# Edits to a nanobody against the small subunit of molybdopterin synthase

Target, molybdopterin synthase small subunit: MATVNFLGPINKKSISVTCSSLKELKEFLSEDKDLKEWLSLCAVAVNDKIVSSLDIKLKDDDVVNLLPPVSGG

Starting nanobody (VHH): EVQLVESGGGVVQPGGSLRLSCAASGFTVGDYAMSWVRQAPGKGPEWVSSISSGRDATMYADSVKGRFTISRDNSKNTLYLQMNSLRPEDTALYYCAKDHALSGNFDRSSQGTLVTVSS

Here is the predicted structure of the unmutated complex.
């Protein structure tokens, strides 16, 4: 499973996911109405590298960081 | 009317296993993300696991990763949680919820099912 970290003000504990791609992950997280709008604003890093494509496949032990626009980064 | 009925809880020893069931009515389980949320004595609700609408993508809290498995059977309109390698800290009242409930916020319309892990 890949790990998802919610950085900055969202204040959620990390989760583990079986999603096979960032596209699938974003779709799954967007089903949560508390997160839906927040997620559309986040940058995404996979294994500490910012990515610009949702076509990134996720492997076991991958780390996805969700970076809100108001974070210092 | 949306109804969720949990069952399958009980008392088990550490290292034991339980399978929880959540029978749904008033909606089709496969059309929504479904979640398990638990509440330990004296604590607030804690999200445990979710399964996606229409797909079998799953999510787990780090504390249950590799030990719990969420699933559903659309022909029975039922959600399941297979809990393995149970620990005393898994002791809680377990609820299923329509939608993700990642924040622990959900419309509580059921009694839940109690899981006690104790030697």
């Amino acid at each position: 499973m890949a790990t998802v970290n919610f950085l900055g003000p969202i204040n959620k504990k990390s989760i583990s996911v079986t999603c096979s791609s960032l596209k699938e992950l974003k779709e799954f997280l967007s089903e949560d109405k508390d997160l839906k709008e927040w997620l559309s604003l986040c940058a995404v890093a996979v294994n500490d590298k910012i990515v610009s494509s949702l076509d990134i496949k996720l492997k076991d032990d991958d780390v996805v960081n969700l970076l809100p626009p108001v974070s210092g980064g | 009317e949306v109804q969720l009925v949990e069952s399958g809880g009980g008392v088990v020893q550490p290292g034991g296993s339980l399978r929880l069931s959540c029978a749904a009515s008033g909606f089709t389980v496969g059309d929504y993300a479904m979640s398990w949320v638990r509440q330990a004595p004296g604590k607030g609700p804690e999200w445990v696991s979710s399964i996606s609408s229409g797909r079998d993508a799953t999510m787990y809290a780090d504390s249950v990763k590799g030990r719990f498995t969420i699933s559903r059977d659309n022909s029975k309109n039922t959600l399941y949680l297979q809990m393995n390698s149970l620990r005393p800290e898994d002791t809680a009242l377990y609820y299923c919820a329509k939608d993700h409930a990642l924040s622990g916020n959900f419309d509580r319309s059921s009694q839940g099912t109690l899981v006690t892990v104790s030697s």

The site spans a target strand (Ile15 to Val17), the following loop (Thr18, Cys19) and a helix bearing Glu24, Phe28, Leu29 and Glu31. Its hydrophobic side chains are bordered by charged ones, including Lys12, Asp32 and Asp34. In the starting design, binder Thr58 and Tyr60 form backbone hydrogen bonds with target Thr18 and Ser16, while binder Met59 lies against target Ile15, Val17, Phe28 and Leu29.

All structures and outcomes here are computed, and none comes from a measurement. Numbering is sequential along each chain and follows no antibody scheme. Each variant is built from and compared with the parent sequence, the best design up to that point.

## A33V/H100L

Binder Ala33 touches target Glu31 and shares a backbone hydrogen bond with it. Binder His100 contacts target Phe28, Glu31 and Asp32 and hydrogen-bonds to the Phe28 backbone. The pair of edits is predicted to be beneficial and enters the parent sequence.

Val33 reaches Phe28 as well as Glu31, Leu100 keeps the histidine's neighbours, and binder Leu102 gains contact with target Lys12. Better burial of Phe28 may outweigh the hydrogen bonds lost at binder positions 33, 100 and 103, though neither edit can be credited alone.

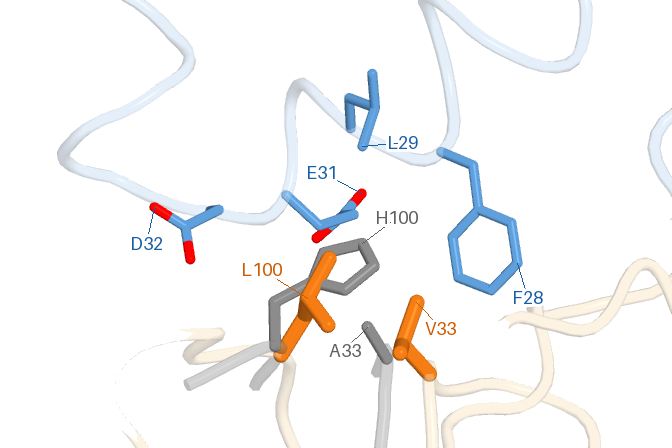
A33V/H100L, with old side chains in gray, new ones in orange and target Phe28, Leu29, Glu31 and Asp32 in blue. Throughout, dashed lines are the polar contacts of just the one model drawn; the discussion ignores those that don't recur across predictions.

## R55G/L100S

Binder Arg55 forms a salt bridge with target Glu24, and binder Leu100 lies against target Phe28, Glu31 and Asp32. This variant is predicted to be strongly deleterious and is dropped. It cannot be placed reliably on the target, plausibly because it gives up both a charge pair and nonpolar packing.

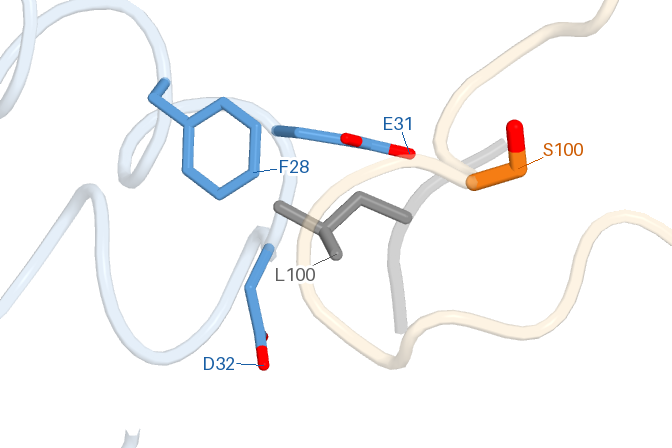
L100S beside target Phe28, Glu31 and Asp32.

## A57I

Binder Ala57 sits against target Cys19, Glu24 and Phe28. Isoleucine here is predicted to be deleterious, so alanine stays. Ile57 touches the same residues, but binder Ser50 loses contact with Phe28, suggesting that the added bulk shifts the neighbouring packing.

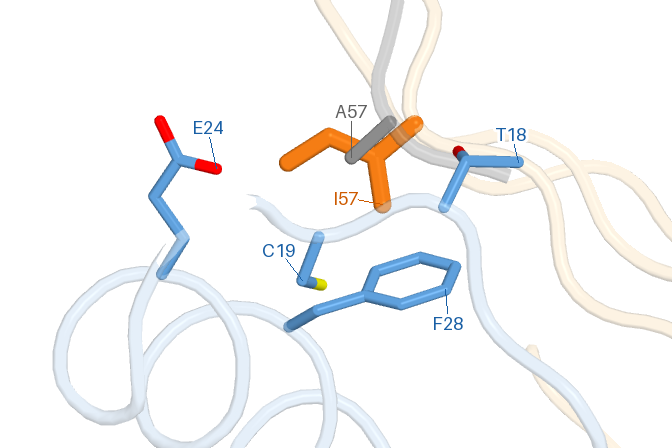
A57I among target Thr18, Cys19, Glu24 and Phe28.

## A101S

Binder Ala101 only grazes target Asp32. The edit is predicted to be beneficial and is carried forward. Ser101 is just as peripheral, but binder Leu102 now reaches target Ile15, and binder Ser103 hydrogen-bonds to target Lys12. The effect is probably indirect, arising from how this binder loop settles.

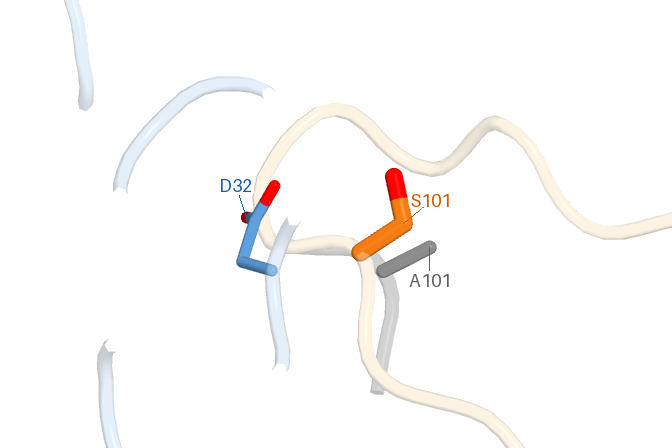
A101S next to target Asp32.

## S52T

Binder Ser52 rests against target Phe28. Threonine adds a single methyl group and is predicted to be strongly deleterious, leaving the parent sequence unchanged. No dependable binding mode emerges. There may be too little room beside the ring for a branched side chain.

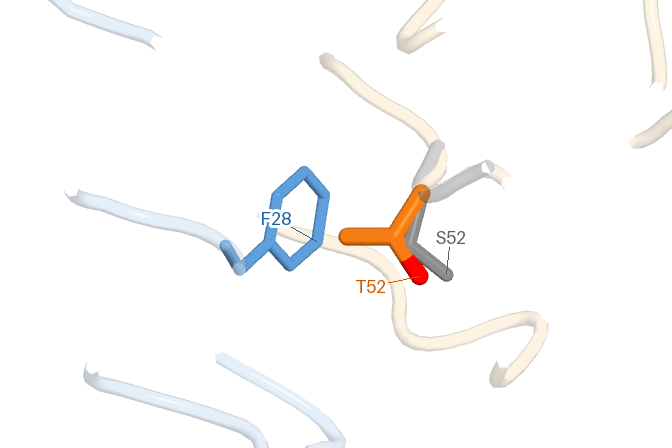
S52T overlaid on the parent pose, with target Phe28.

## A57R/T58S

Binder Ala57 contacts target Cys19, Glu24 and Phe28, while binder Thr58 hydrogen-bonds to target Thr18 through backbone and side chain. Together the edits are predicted to be strongly deleterious, and neither is kept. The modelled complex is uncertain. Crowding by arginine would agree with A57I, although T58S may contribute.

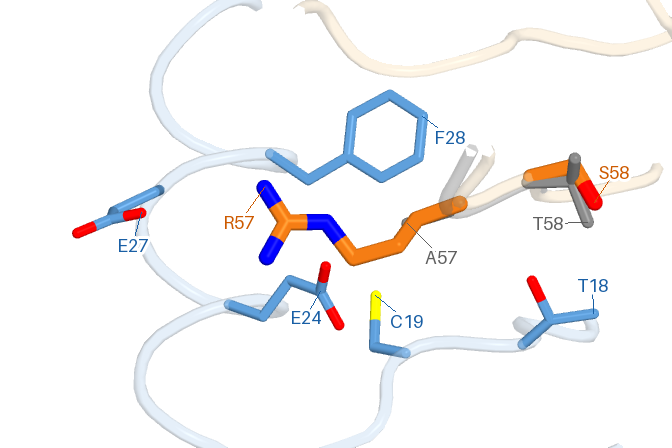
A57R/T58S overlaid on the parent pose, with target Thr18, Cys19, Glu24, Glu27 and Phe28.

## A57T/L102Y

Binder Ala57 adjoins target Cys19, Glu24 and Phe28. Binder Leu102 nestles among target Phe6, Lys12, Ile15 and Leu35, with a backbone hydrogen bond to Asp32. The variant is predicted to be strongly deleterious and is set aside. Its placement is unresolved, but both side chains grow, and either could overfill its space.

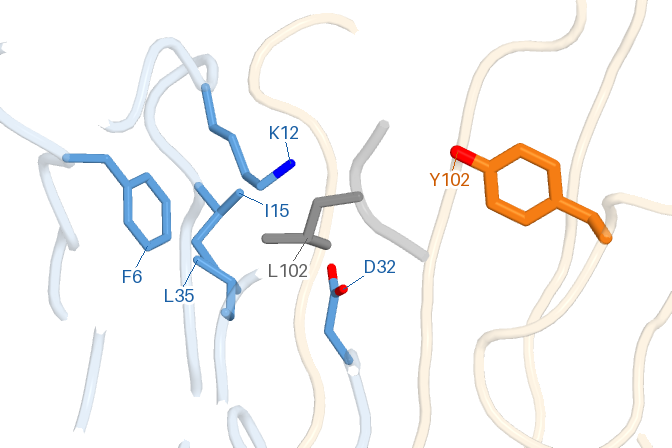
L102Y overlaid on the parent pose, with target Phe6, Lys12, Ile15, Asp32 and Leu35.

## V33A/S101P

Binder Val33 contacts target Phe28 and Glu31, whereas binder Ser101 merely brushes target Asp32. This combination is predicted to be strongly deleterious, and the parent sequence stands.

Ala33 and binder Ser53 make hydrogen bonds to Glu31, but position 33 loses Phe28, and binder Leu102 loses target Phe6, Ile15 and Leu35. Proline may reshape the loop carrying Leu102, and the polar gains apparently cannot replace the hydrophobic packing.

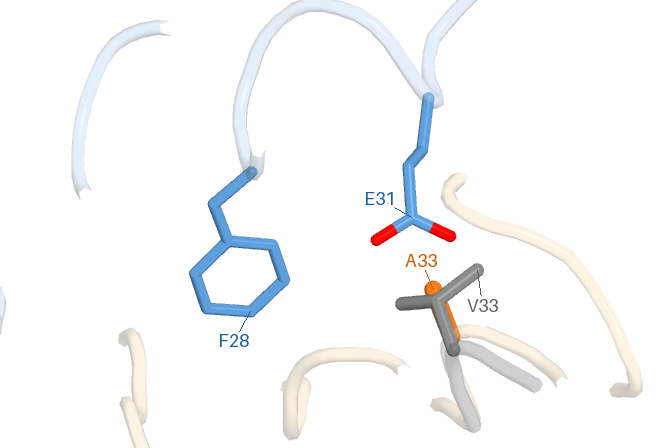
V33A beside target Phe28 and Glu31.

## D56G/S103D

Binder Asp56 has marginal contact with target Thr18, and binder Ser103 hydrogen-bonds to target Lys12. The variant is predicted to be beneficial and becomes the parent sequence.

Gly56 makes no consistent target contact. Asp103 forms a salt bridge with Lys12, although it also lies near the like-charged target Asp34. The attraction may outweigh that repulsion, or glycine may ease the backbone of its loop. The two effects cannot be separated here.

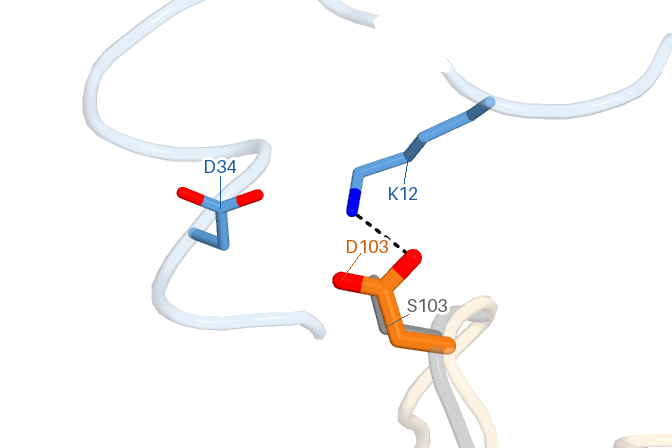
S103D with target Lys12 and Asp34.

## I51F/T58W

Binder Ile51 scarcely reaches target Phe28, and binder Thr58 is hydrogen-bonded to target Thr18. These edits are predicted to be strongly deleterious and are discarded. No trustworthy complex results. Tryptophan removes the threonine hydroxyl and could disturb the backbone pairing, while phenylalanine could strain the nanobody's own packing.

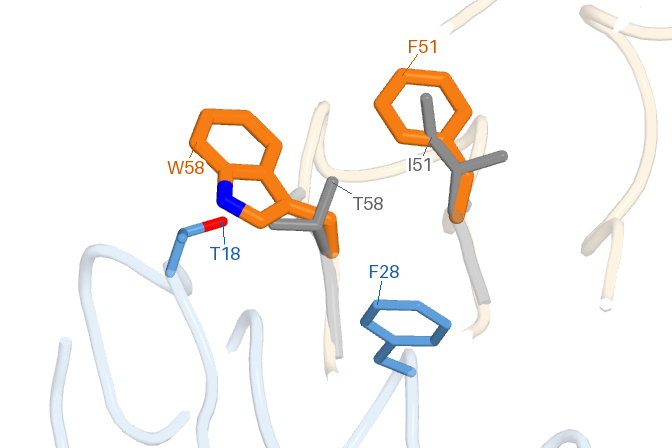
I51F/T58W overlaid on the parent pose, with target Thr18 and Phe28.

## S50D/R55Q

Binder Ser50 touches target Phe28, and binder Arg55 lies along target Glu24 in a salt bridge. Predicted to be strongly deleterious, the variant is not retained. Its docking is uncertain. A charge beside the aromatic ring and loss of the salt bridge are both plausible causes.

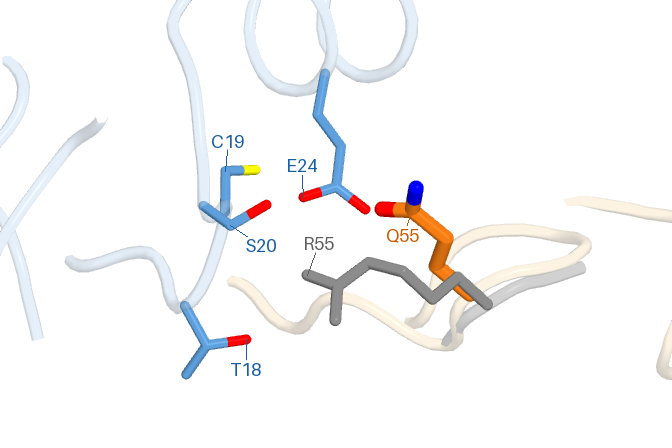
R55Q overlaid on the parent pose, with target Thr18, Cys19, Ser20 and Glu24.

## I51V/L102M

Binder Ile51 lies at the fringe of target Phe28, and binder Leu102 contacts target Phe6, Lys12, Ile15 and Leu35. The pair is predicted to be deleterious and is not adopted.

Val51 remains peripheral. Met102 keeps Ile15, Leu35 and the backbone hydrogen bond to target Asp32, but loses Phe6 and Lys12. Branched leucine seems to fill this patch better, though a cost from I51V cannot be excluded.

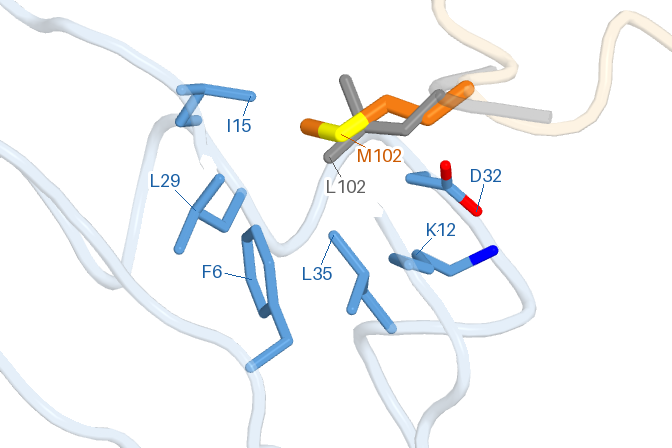
L102M among target Phe6, Lys12, Ile15, Leu29, Asp32 and Leu35.

## S52D

Aspartate replaces binder Ser52, which abuts target Phe28. The edit is predicted to be strongly deleterious, so serine remains. The variant has no well-defined position on the target. As with threonine, size may be the problem, compounded here by a negative charge near the ring and target Glu24.

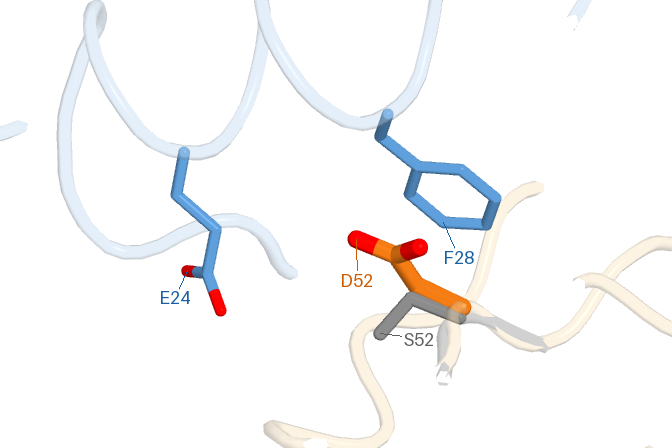
S52D overlaid on the parent pose, with target Glu24 and Phe28.

## R55G/S101P

Binder Arg55 pairs with target Glu24, and binder Ser101 lightly touches target Asp32. The double edit is predicted to be strongly deleterious and is dropped. Its contacts cannot be assigned with confidence. Each edit appeared in an earlier unfavourable pair, so the lost salt bridge, a distorted loop or both could be responsible.

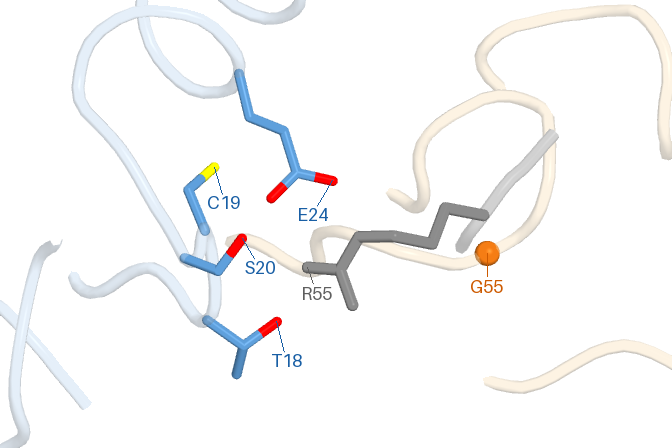
R55G overlaid on the parent pose, with target Thr18, Cys19, Ser20 and Glu24.

## L102R

Binder Leu102 occupies the patch formed by target Phe6, Lys12, Ile15 and Leu35. Arginine is predicted to be strongly deleterious, and leucine is kept. This edit alone leaves no reliable complex, probably because it brings a long, positive side chain into a mostly nonpolar site beside Lys12.

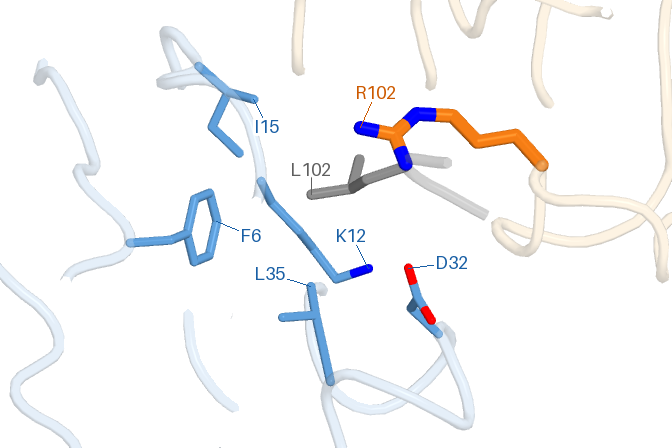
L102R overlaid on the parent pose, with target Phe6, Lys12, Ile15, Asp32 and Leu35.

## S52E/L100N

Binder Ser52 and Leu100 both touch target Phe28, and Leu100 also meets target Glu31 and Asp32. The variant is predicted to be strongly deleterious and does not replace the parent sequence. Its binding mode is unresolved. Glutamate probably crowds position 52, as inferred for threonine and aspartate, while asparagine may cover Phe28 poorly.

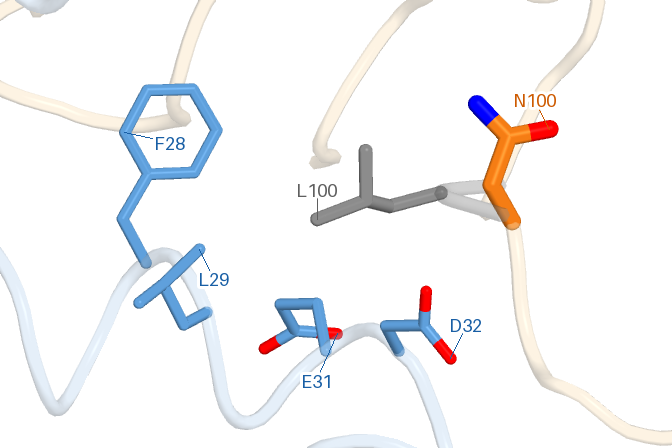
L100N overlaid on the parent pose, with target Phe28, Leu29, Glu31 and Asp32.

## Final design and target preferences

The best design carries A33V/D56G/H100L/A101S/S103D, a set predicted to be strongly beneficial relative to the start, and its interface is modelled with confidence.

Final sequence: EVQLVESGGGVVQPGGSLRLSCAASGFTVGDYVMSWVRQAPGKGPEWVSSISSGRGATMYADSVKGRFTISRDNSKNTLYLQMNSLRPEDTALYYCAKDLSLDGNFDRSSQGTLVTVSS

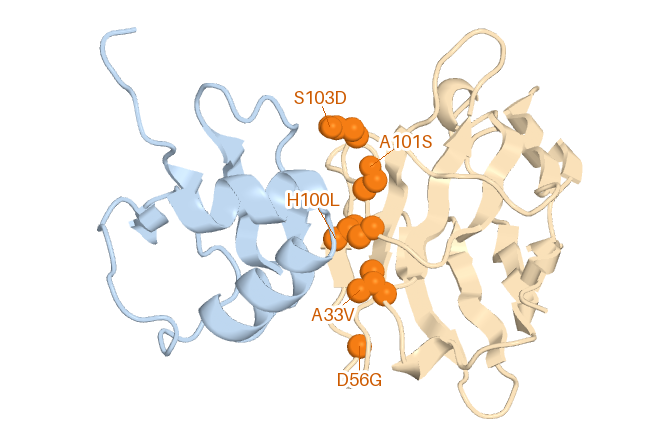
The final complex, with the target in pale blue, the binder in pale orange and side chains that differ from the start as orange spheres.

The predictions favour a binder that closely surrounds target Phe28, using hydrophobic Val33, Met59 and Leu100 together with small Ser50, Ser52 and Ala57. Binder Thr58 and Tyr60 supply backbone pairing with target Thr18 and Ser16. Leucine is the preferred residue tested at binder position 102, against target Phe6, Ile15 and Leu35, with serine beside it at 101. At the rim, the favoured design pairs binder Arg55 with target Glu24 and binder Asp103 with target Lys12, although neither position was edited alone.

The clearest things to avoid, each shown by a single edit, are larger side chains at binder positions 52 and 57 and arginine at 102. Paired edits also argue, less directly, against polar residues at 100, proline at 101, aspartate at 50 and replacing Arg55 or Thr58.